Reading a two-helix minibinder against a recombinase catalytic domain

The target is the catalytic domain of a resolvase/invertase-type recombinase from Clostridium, a family of enzymes that cut and rejoin DNA. The sequence used is: MRFFETLQDKKVALYVRKEKGEEITTSGYGRLQWIEDDIKEHVAEIDIFIDEHEDVSNLYKVIKMANECRIEAIVLWTIDDIDLSLIKELIEVCSVREVELISFWEHIIPVKELINNFN
The binder is a minibinder of 63 residues, and its starting sequence is: NSEEKKKILEILEKQMEDKKDQLLEVLKKFVNGEIGDDEYVKSRKKIKGALEKLRWMYREVAQ

Here is the predicted structure of the unmutated complex.
């Protein structure tokens, strides 16, 4: 709820991967329902990127857009949707390019505070 | 009663915030190379499981 206010007037990319079988609950609430119910209702201009299982094609696109300063914020369901091999690169790019990183599970991810050696 | 419900919800909110802080601390350790892939995944799965329970309890009390 509160992080939607930080997204006003920003160029935003949303990234998720498809839910795995064990992540689907009996309620059916997850990444896709969250996008339909909460994101689209509160964020007017957001580009949505979804990867299939084991695919990182759209993740690379989002990281590239951040590194090129084409977006000002990245919205995730959880940082755990990011392939382990790319988490550090994502955090570093967001820190260097001042791209906000925000997720449903972690809220605001303090990218500058997470990297001790960047400065 | 309404006052007891408010107190319980506040306790749950603080516990959920603590779990979110734990998620970020594990992420920090991973990004800085202090823990490896397996420990990262196991720790976050455990913390997220606890957070899911807290969120369920929050919804039950809020009804």
């Amino acid at each position: 709820m509160r992080f939607f206010e930080t997204l006003q007037d920003k160029k935003v990319a949303l990234y998720v991967r498809k839910e795995k079988g064990e992540e689907i609950t009996t309620s059916g609430y997850g990444r896709l329902q969250w996008i339909e119910d909460d994101i689209k209702e509160h964020v007017a201009e957001i580009d949505i990127f979804i990867d299939e299982h084991e695919d990182v094609s759209n993740l690379y696109k989002v990281i590239k857009m951040a590194n090129e300063c084409r977006i000002e914020a990245i919205v995730l369901w959880t940082i755990d949707d990011i392939d382990l091999s790319l988490i550090k690169e994502l955090i570093e790019v967001c820190s260097v390019r001042e791209v906000e990183l925000i997720s449903f599970w972690e809220h605001i991810i303090p990218v500058k505070e997470l990297i001790n050696n960047f400065n | 009663n309404s006052e007891e419900k408010k107190k319980i919800l506040e306790i749950l909110e603080k516990q959920m915030e603590d779990k979110k802080d734990q998620l970020l601390e594990v992420l920090k350790k991973f990004v800085n190379g202090e823990i490896g892939d397996d420990e990262y995944v196991k720790s976050r799965k455990k913390i997220k499981g606890a957070l899911e329970k807290l969120r369920w309890m929050y919804r039950e009390v809020a009804q």

The site on the target combines helix and loop. Ile79, Asp80, Ile87, Lys88 and Ile91 lie on helices, as do Glu113, Leu114 and Ile115, while a loop runs from Phe104 to Pro110. The binder meets this surface with two helices. On helix 1, Lys20 hydrogen-bonds to the target's His107, Leu24 and Leu27 supply greasy contacts, Phe30 sits against the target's Leu84 and Ile87, and Asn32 hydrogen-bonds to the backbone of the target's Leu114. On helix 2, Tyr40, Arg44 and Lys48 all reach the target's Asp80, and Leu51 and Glu52 lie against its Trp105. Every structure and outcome here is a computer prediction, and none has been tested at the bench.

Each step below is compared with the working design, the best found up to that point.

1. Step 1 places histidine in place of Leu24, on helix 1 of the binder. It scores level with the working design, which stays as it is. Leu24 rests on the target's Glu106 and Pro110. His24 keeps Pro110, and its side chain hydrogen-bonds to the backbone of Glu106. Probably a polar contact replaces a greasy one at no net cost.

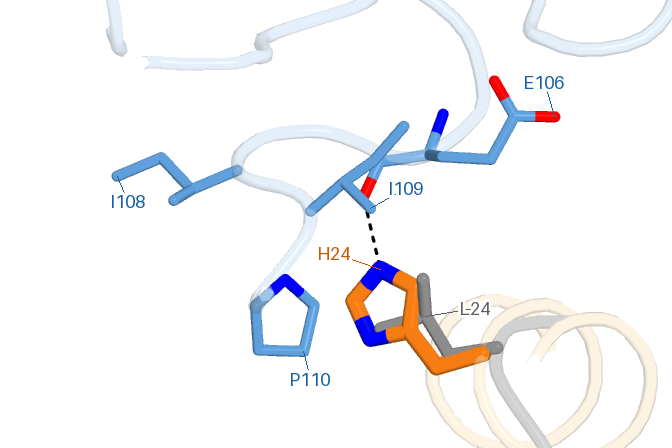
Histidine in place of the binder's Leu24 (old side chain gray, new one orange), with the target's Glu106, Ile108, Ile109 and Pro110 in blue. Each close-up shows one of several predicted models, with close polar atoms joined by dashes; the text goes by what most predictions agree on, which may be fewer bonds.

2. Step 2 is asparagine in place of Asp37, near the start of helix 2. Predicted affinity is essentially unchanged, and the substitution is not carried forward. Both side chains lie against the target's Leu84. They are close in size, and Leu84 is uncharged, so the lost negative charge probably matters little here.

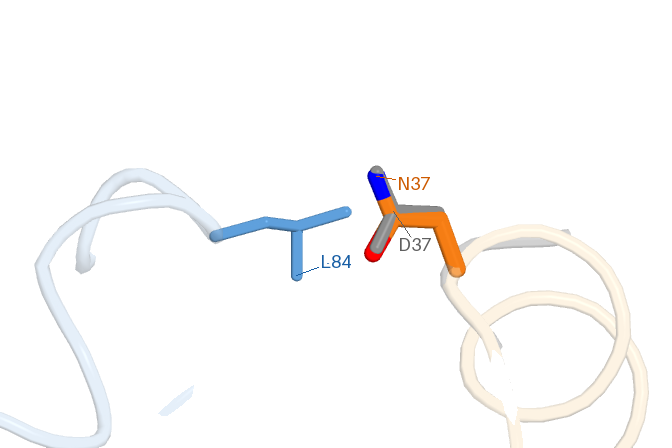
Asparagine in place of the binder's Asp37, beside the target's Leu84.

3. Step 3 puts glutamine in place of Arg44, in the middle of helix 2. The variant scores below the working design, which is kept. Arg44 forms salt bridges with the target's Asp80 and Glu106; Gln44 only grazes them. Asn32 gains a hydrogen bond to the backbone of the target's Asn116, without making up the difference. The likely reason is charge: glutamine is neutral and cannot pair with two acids as arginine does.

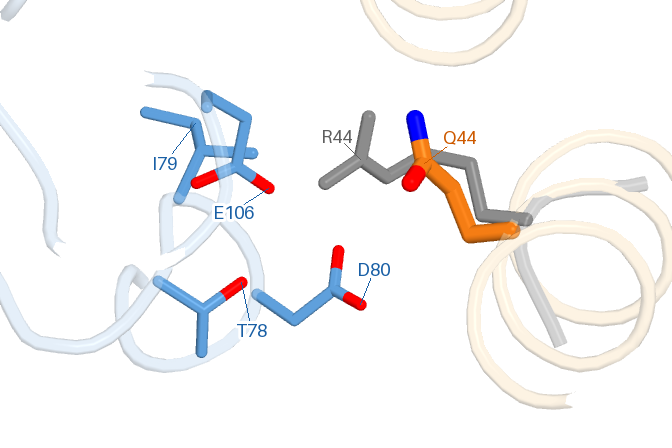
Glutamine in place of the binder's Arg44, with the target's Thr78, Ile79, Asp80 and Glu106.

4. Step 4 is alanine in place of Val31, on helix 1. Predicted affinity decreases, and Val31 stays. Valine touches the target's Ile115, whereas Ala31 sits by the target's Asn117 and Phe118. Nearby, Leu27 loses Ile79, Phe30 loses Ile87, and Asn32 loses its hydrogen bond to the backbone of Leu114. Alanine's smaller side chain probably fills this greasy patch less well.

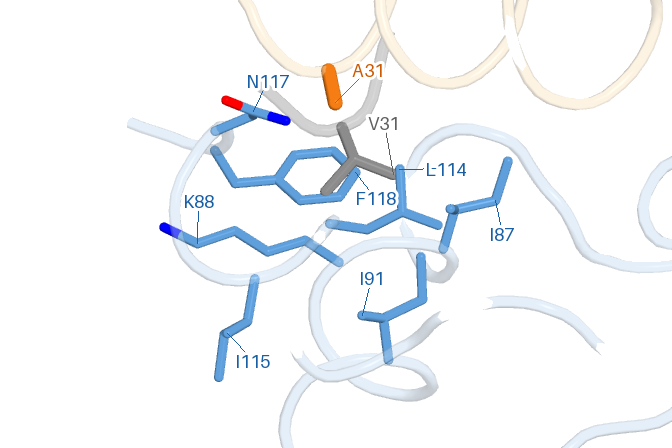
Alanine in place of the binder's Val31, with the target's Ile87, Lys88, Ile91, Leu114, Ile115, Asn117 and Phe118.

5. Step 5 combines methionine in place of Leu24, leucine in place of Asn32, leucine in place of Lys48 and methionine in place of Arg55. Together they score far below the working design, and none is kept. Met24 still touches Pro110 and adds Ile109, and Met55 gains contact with the target's Trp34, Phe104 and Trp105. Against that, Leu32 loses the hydrogen bond to the Leu114 backbone, and Leu48 keeps Trp105 but gives up its polar contacts with Thr78 and Asp80. Lost polar pairing is a plausible cause, though the step cannot say which substitution does the harm.

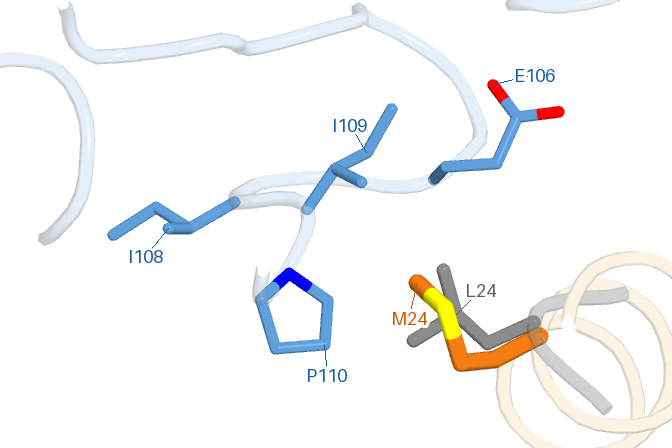
Methionine in place of the binder's Leu24, with the target's Glu106, Ile108, Ile109 and Pro110.

6. Step 6 makes four substitutions: aspartate in place of Glu17, tyrosine in place of Leu24, glycine in place of Lys28 and aspartate in place of Arg44. The result is about level, so the working design stands. Tyr24 keeps Glu106 and Pro110 and adds hydrogen bonds to the backbone of Glu106 and Ile108. Gly28 nearly loses the target's Leu114, and Asp17, like Glu17, has no steady contact. Asp44 puts a negative charge near the acids Asp80 and Glu106, which should be unfavorable. Gains at Tyr24 may offset that, but the combination does not separate the effects.

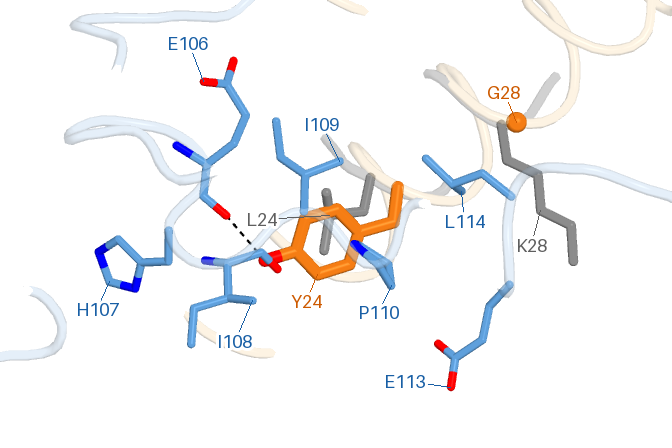
Tyrosine in place of the binder's Leu24 and glycine in place of its Lys28, with the target's Glu106, His107, Ile108, Ile109, Pro110, Glu113 and Leu114.

7. Step 7 tests glycine in place of Lys28 alone, on helix 1. It scores about the same as the working design, which does not change. Lys28 lies along the target's Leu114, and glycine, with no side chain to offer, hardly reaches it. Arg44 also loses some packing on Asp80. The contact from Lys28 therefore seems to contribute little to the prediction.

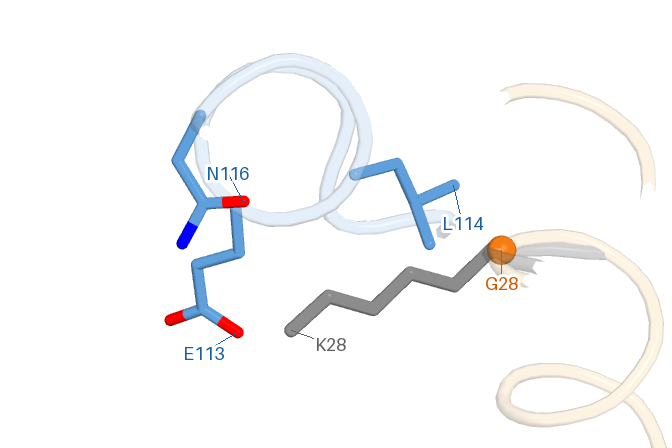
Glycine in place of the binder's Lys28, with the target's Glu113, Leu114 and Asn116.

8. Step 8 returns to helix 2 with lysine in place of Arg44. Predicted affinity decreases, and arginine remains. Lys44 holds its salt bridge with Asp80 but loses the one with Glu106. Elsewhere, Lys20 loses His107 and Leu24 loses Glu106, while Asn32 gains contact with Asn116. Positive charge alone seems not to be enough; the smaller lysine probably serves the two acids less fully than arginine.

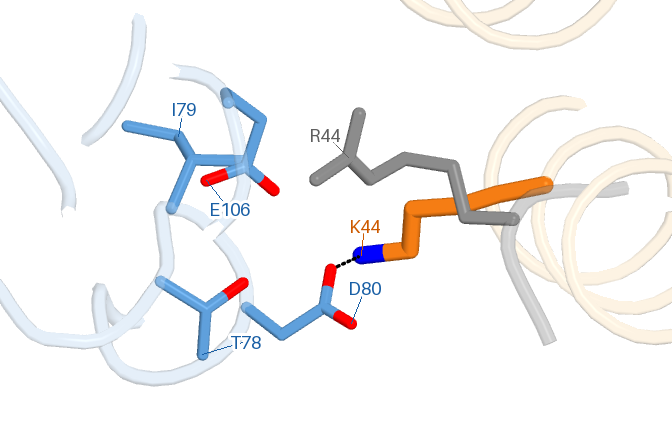
Lysine in place of the binder's Arg44, with the target's Thr78, Ile79, Asp80 and Glu106.

9. Step 9 is arginine in place of Lys28. It scores level with the working design and is not adopted. Both side chains rest on the target's Leu114 and both are positively charged, so little changes. With glycine also level here, the position looks tolerant.

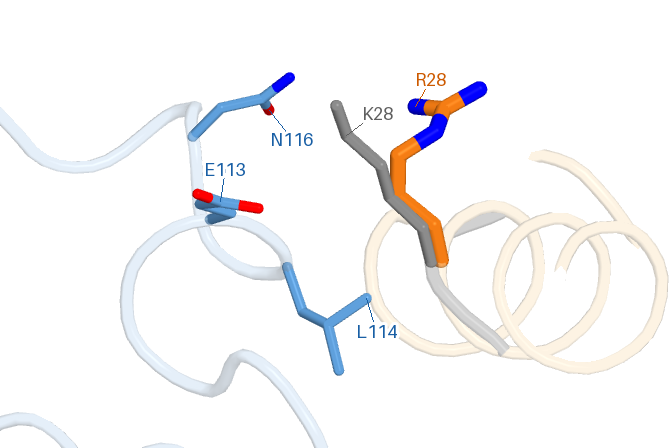
Arginine in place of the binder's Lys28, with the target's Glu113, Leu114 and Asn116.

10. Step 10 brings together isoleucine in place of Lys20, lysine in place of Leu27, leucine in place of Asn32 and proline in place of Glu52. Predicted affinity decreases sharply, and all four are dropped. The model cannot settle on a placement for this variant, so there are no new contacts to read. In the working design Lys20 bonds to His107, Leu27 lies on Ile79 and Leu114, Asn32 holds the Leu114 backbone, and Glu52 touches Trp105. The set puts charge where a greasy contact was and greasy side chains where polar contacts were, a likely but unseparated cause.

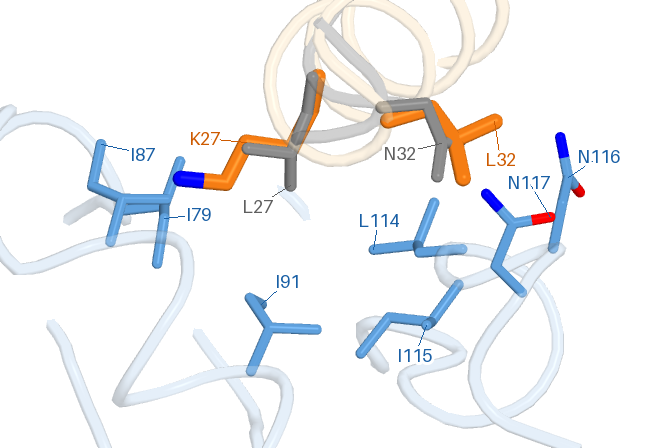
Lysine in place of the binder's Leu27 and leucine in place of its Asn32, laid onto the earlier design's pose, with the target's Ile79, Ile87, Ile91, Leu114, Ile115, Asn116 and Asn117.

11. Step 11 joins glutamate in place of Val31, valine in place of Asn32, arginine in place of Tyr40 and valine in place of Arg55. The variant scores far below the working design, which is retained. Again the predicted placement is too uncertain to interpret. Before the change, Val31 touches Ile115, Asn32 bonds to the Leu114 backbone, Tyr40 bonds to Asp80 and covers Leu84 and Ile87, and Arg55 makes only marginal contact. A charged Glu31 against a greasy patch is one plausible fault among several.

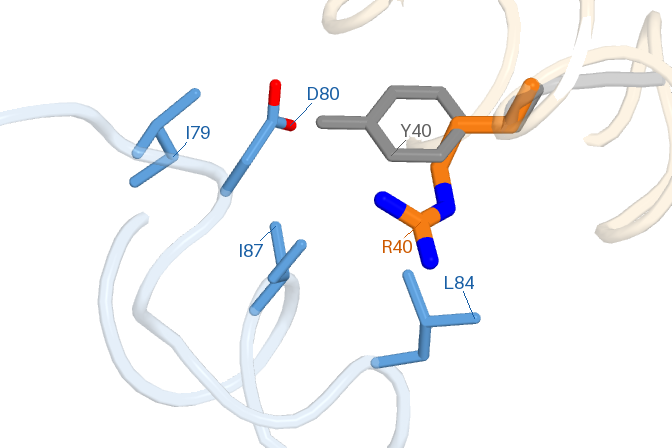
Arginine in place of the binder's Tyr40, laid onto the earlier design's pose, with the target's Ile79, Asp80, Leu84 and Ile87.

12. Step 12 is arginine in place of Lys20, on helix 1. It scores far above the working design and becomes the new one. Arg20 keeps the hydrogen bond to His107 and the packing against it. Asn32 adds a bond to the Asn116 backbone, while Arg44 loses packing on Asp80 but keeps its salt bridges. Positive charge is preserved, yet these modest changes do not explain so large a gain.

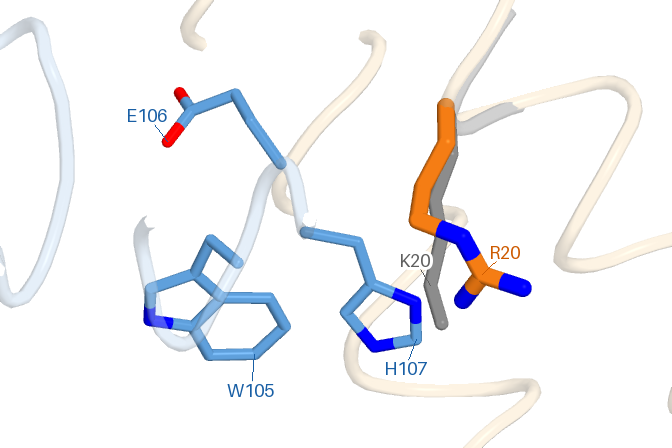
Arginine in place of the binder's Lys20, with the target's Trp105, Glu106 and His107.

13. Step 13 builds on Arg20 with histidine in place of Leu24, glycine in place of Lys28, tyrosine in place of Arg44 and valine in place of Arg55. The outcome is about level, so only Arg20 is carried on. His24 bonds to the backbone of Glu106 and Ile108 and keeps Pro110; Gly28 nearly loses Leu114; Val55 moves from Phe104 to Trp105. Tyr44 gives up the salt bridges but packs on Ile79 and Glu106 and hydrogen-bonds to Glu106. An aromatic side chain with a polar group may partly replace arginine's charge here, though other changes are mixed in.

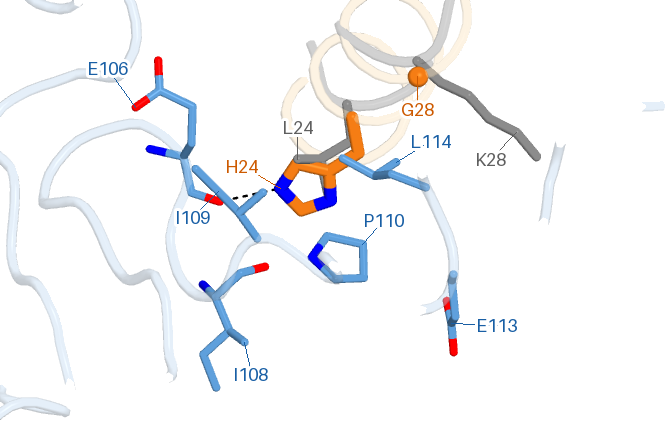
Histidine in place of the binder's Leu24 and glycine in place of its Lys28, with the target's Glu106, Ile108, Ile109, Pro110, Glu113 and Leu114.

14. Step 14 sets tryptophan in place of Arg20. Predicted affinity falls a long way, and Arg20 stays. Trp20 leaves His107 for Trp105 and Glu106. Leu24 loses Ile109, Leu27 loses Ile79, and Tyr40 loses its bond to Asp80. Tryptophan is bulky and has no positive charge, which probably suits this spot poorly.

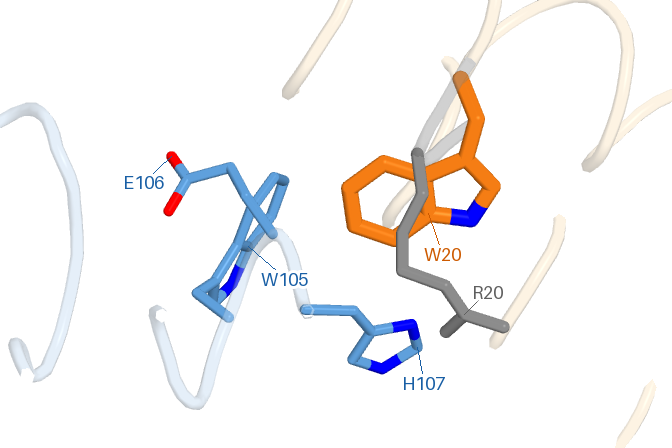
Tryptophan in place of the binder's Arg20, with the target's Trp105, Glu106 and His107.

15. Step 15 combines alanine in place of Glu4, histidine in place of Leu24, tryptophan in place of Arg44 and asparagine in place of Arg59. It scores above the working design, and all four are carried forward with Arg20. Positions 4 and 59 have no steady contact before or after. His24 bonds to the Glu106 backbone and keeps Pro110. Trp44 loses the salt bridges but packs on Ile79, Asp80 and Glu106 and hydrogen-bonds to Asp80. Glu17 gains a bond to His107 and Lys48 a salt bridge with Glu106, while Arg20 loses its bond to His107 and Tyr40 its bond to Asp80. Trp44's broad aromatic surface may help, but no single substitution can be credited.

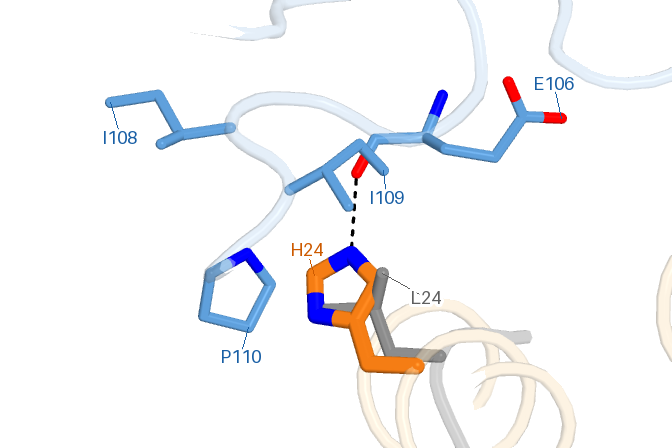
Histidine in place of the binder's Leu24, with the target's Glu106, Ile108, Ile109 and Pro110.

16. Step 16 applies glutamine in place of His24, glutamine in place of Phe30, leucine in place of Asp37 and serine in place of Lys48. The set scores far below the working design, and none is kept. No reliable placement emerges, so only the losses can be considered: His24's bond to the Glu106 backbone, Phe30's cover over Leu84 and Ile87, Asp37's contact with Leu84, and Lys48's links to Thr78, Asp80 and Glu106. Replacing greasy Phe30 with a polar side chain is a plausible contributor, not an isolated one.

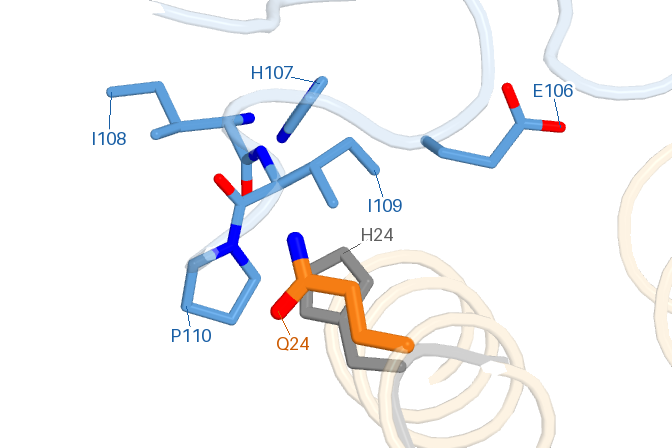
Glutamine in place of the binder's His24, laid onto the earlier design's pose, with the target's Glu106, His107, Ile108, Ile109 and Pro110.

The best design overall is the one from step 15, predicted to be far better than the start. It carries Ala4, Arg20, His24, Trp44 and Asn59, and its sequence is: NSEAKKKILEILEKQMEDKRDQLHEVLKKFVNGEIGDDEYVKSWKKIKGALEKLRWMYNEVAQ

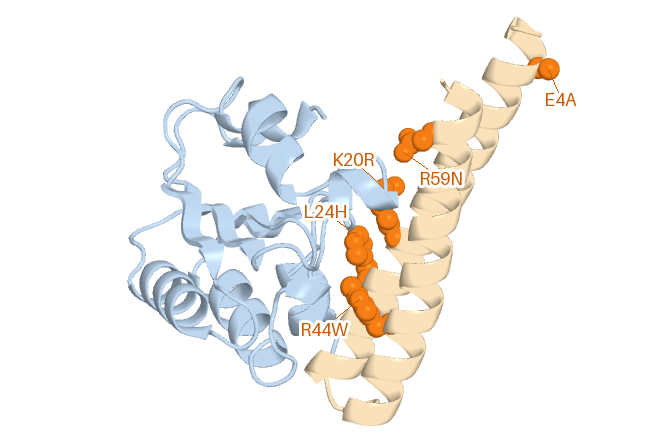
The whole final complex, with the target in pale blue, the binder in pale orange and the side chains that differ from the start as orange spheres.

What does this target want from a binder? The predictions favor arginine at position 20, beside the target's loop at Trp105, Glu106 and His107. Lysine is workable there, tryptophan is strongly disfavored, and isoleucine appears only in a failed combination. Position 24 accepts leucine or histidine, and tyrosine is tolerated in a combination; histidine's bond to the Glu106 backbone is attractive, but alone it brings no gain.

At position 44, facing Asp80 and Glu106, arginine is predicted to beat lysine and glutamine. Tryptophan belongs to the best design, though its own share is unknown. Position 31 favors valine over the smaller alanine, against the greasy surface that includes Ile91 and Ile115.

Other positions rest on combinations, so the advice is softer. It seems prudent to keep greasy Leu27 and Phe30, Asn32 for the Leu114 backbone, Tyr40 over Leu84 and Ile87, and positively charged Lys48 near Asp80 and Glu106. Every set that replaces Asn32 or Lys48 falls far below its working design, but always alongside other changes. Position 28 is forgiving, and Asp37 tolerates asparagine. What to avoid, on these predictions, is trading away several anchoring contacts at once, placing charge on the greasy patches, or losing the positive charge at position 20.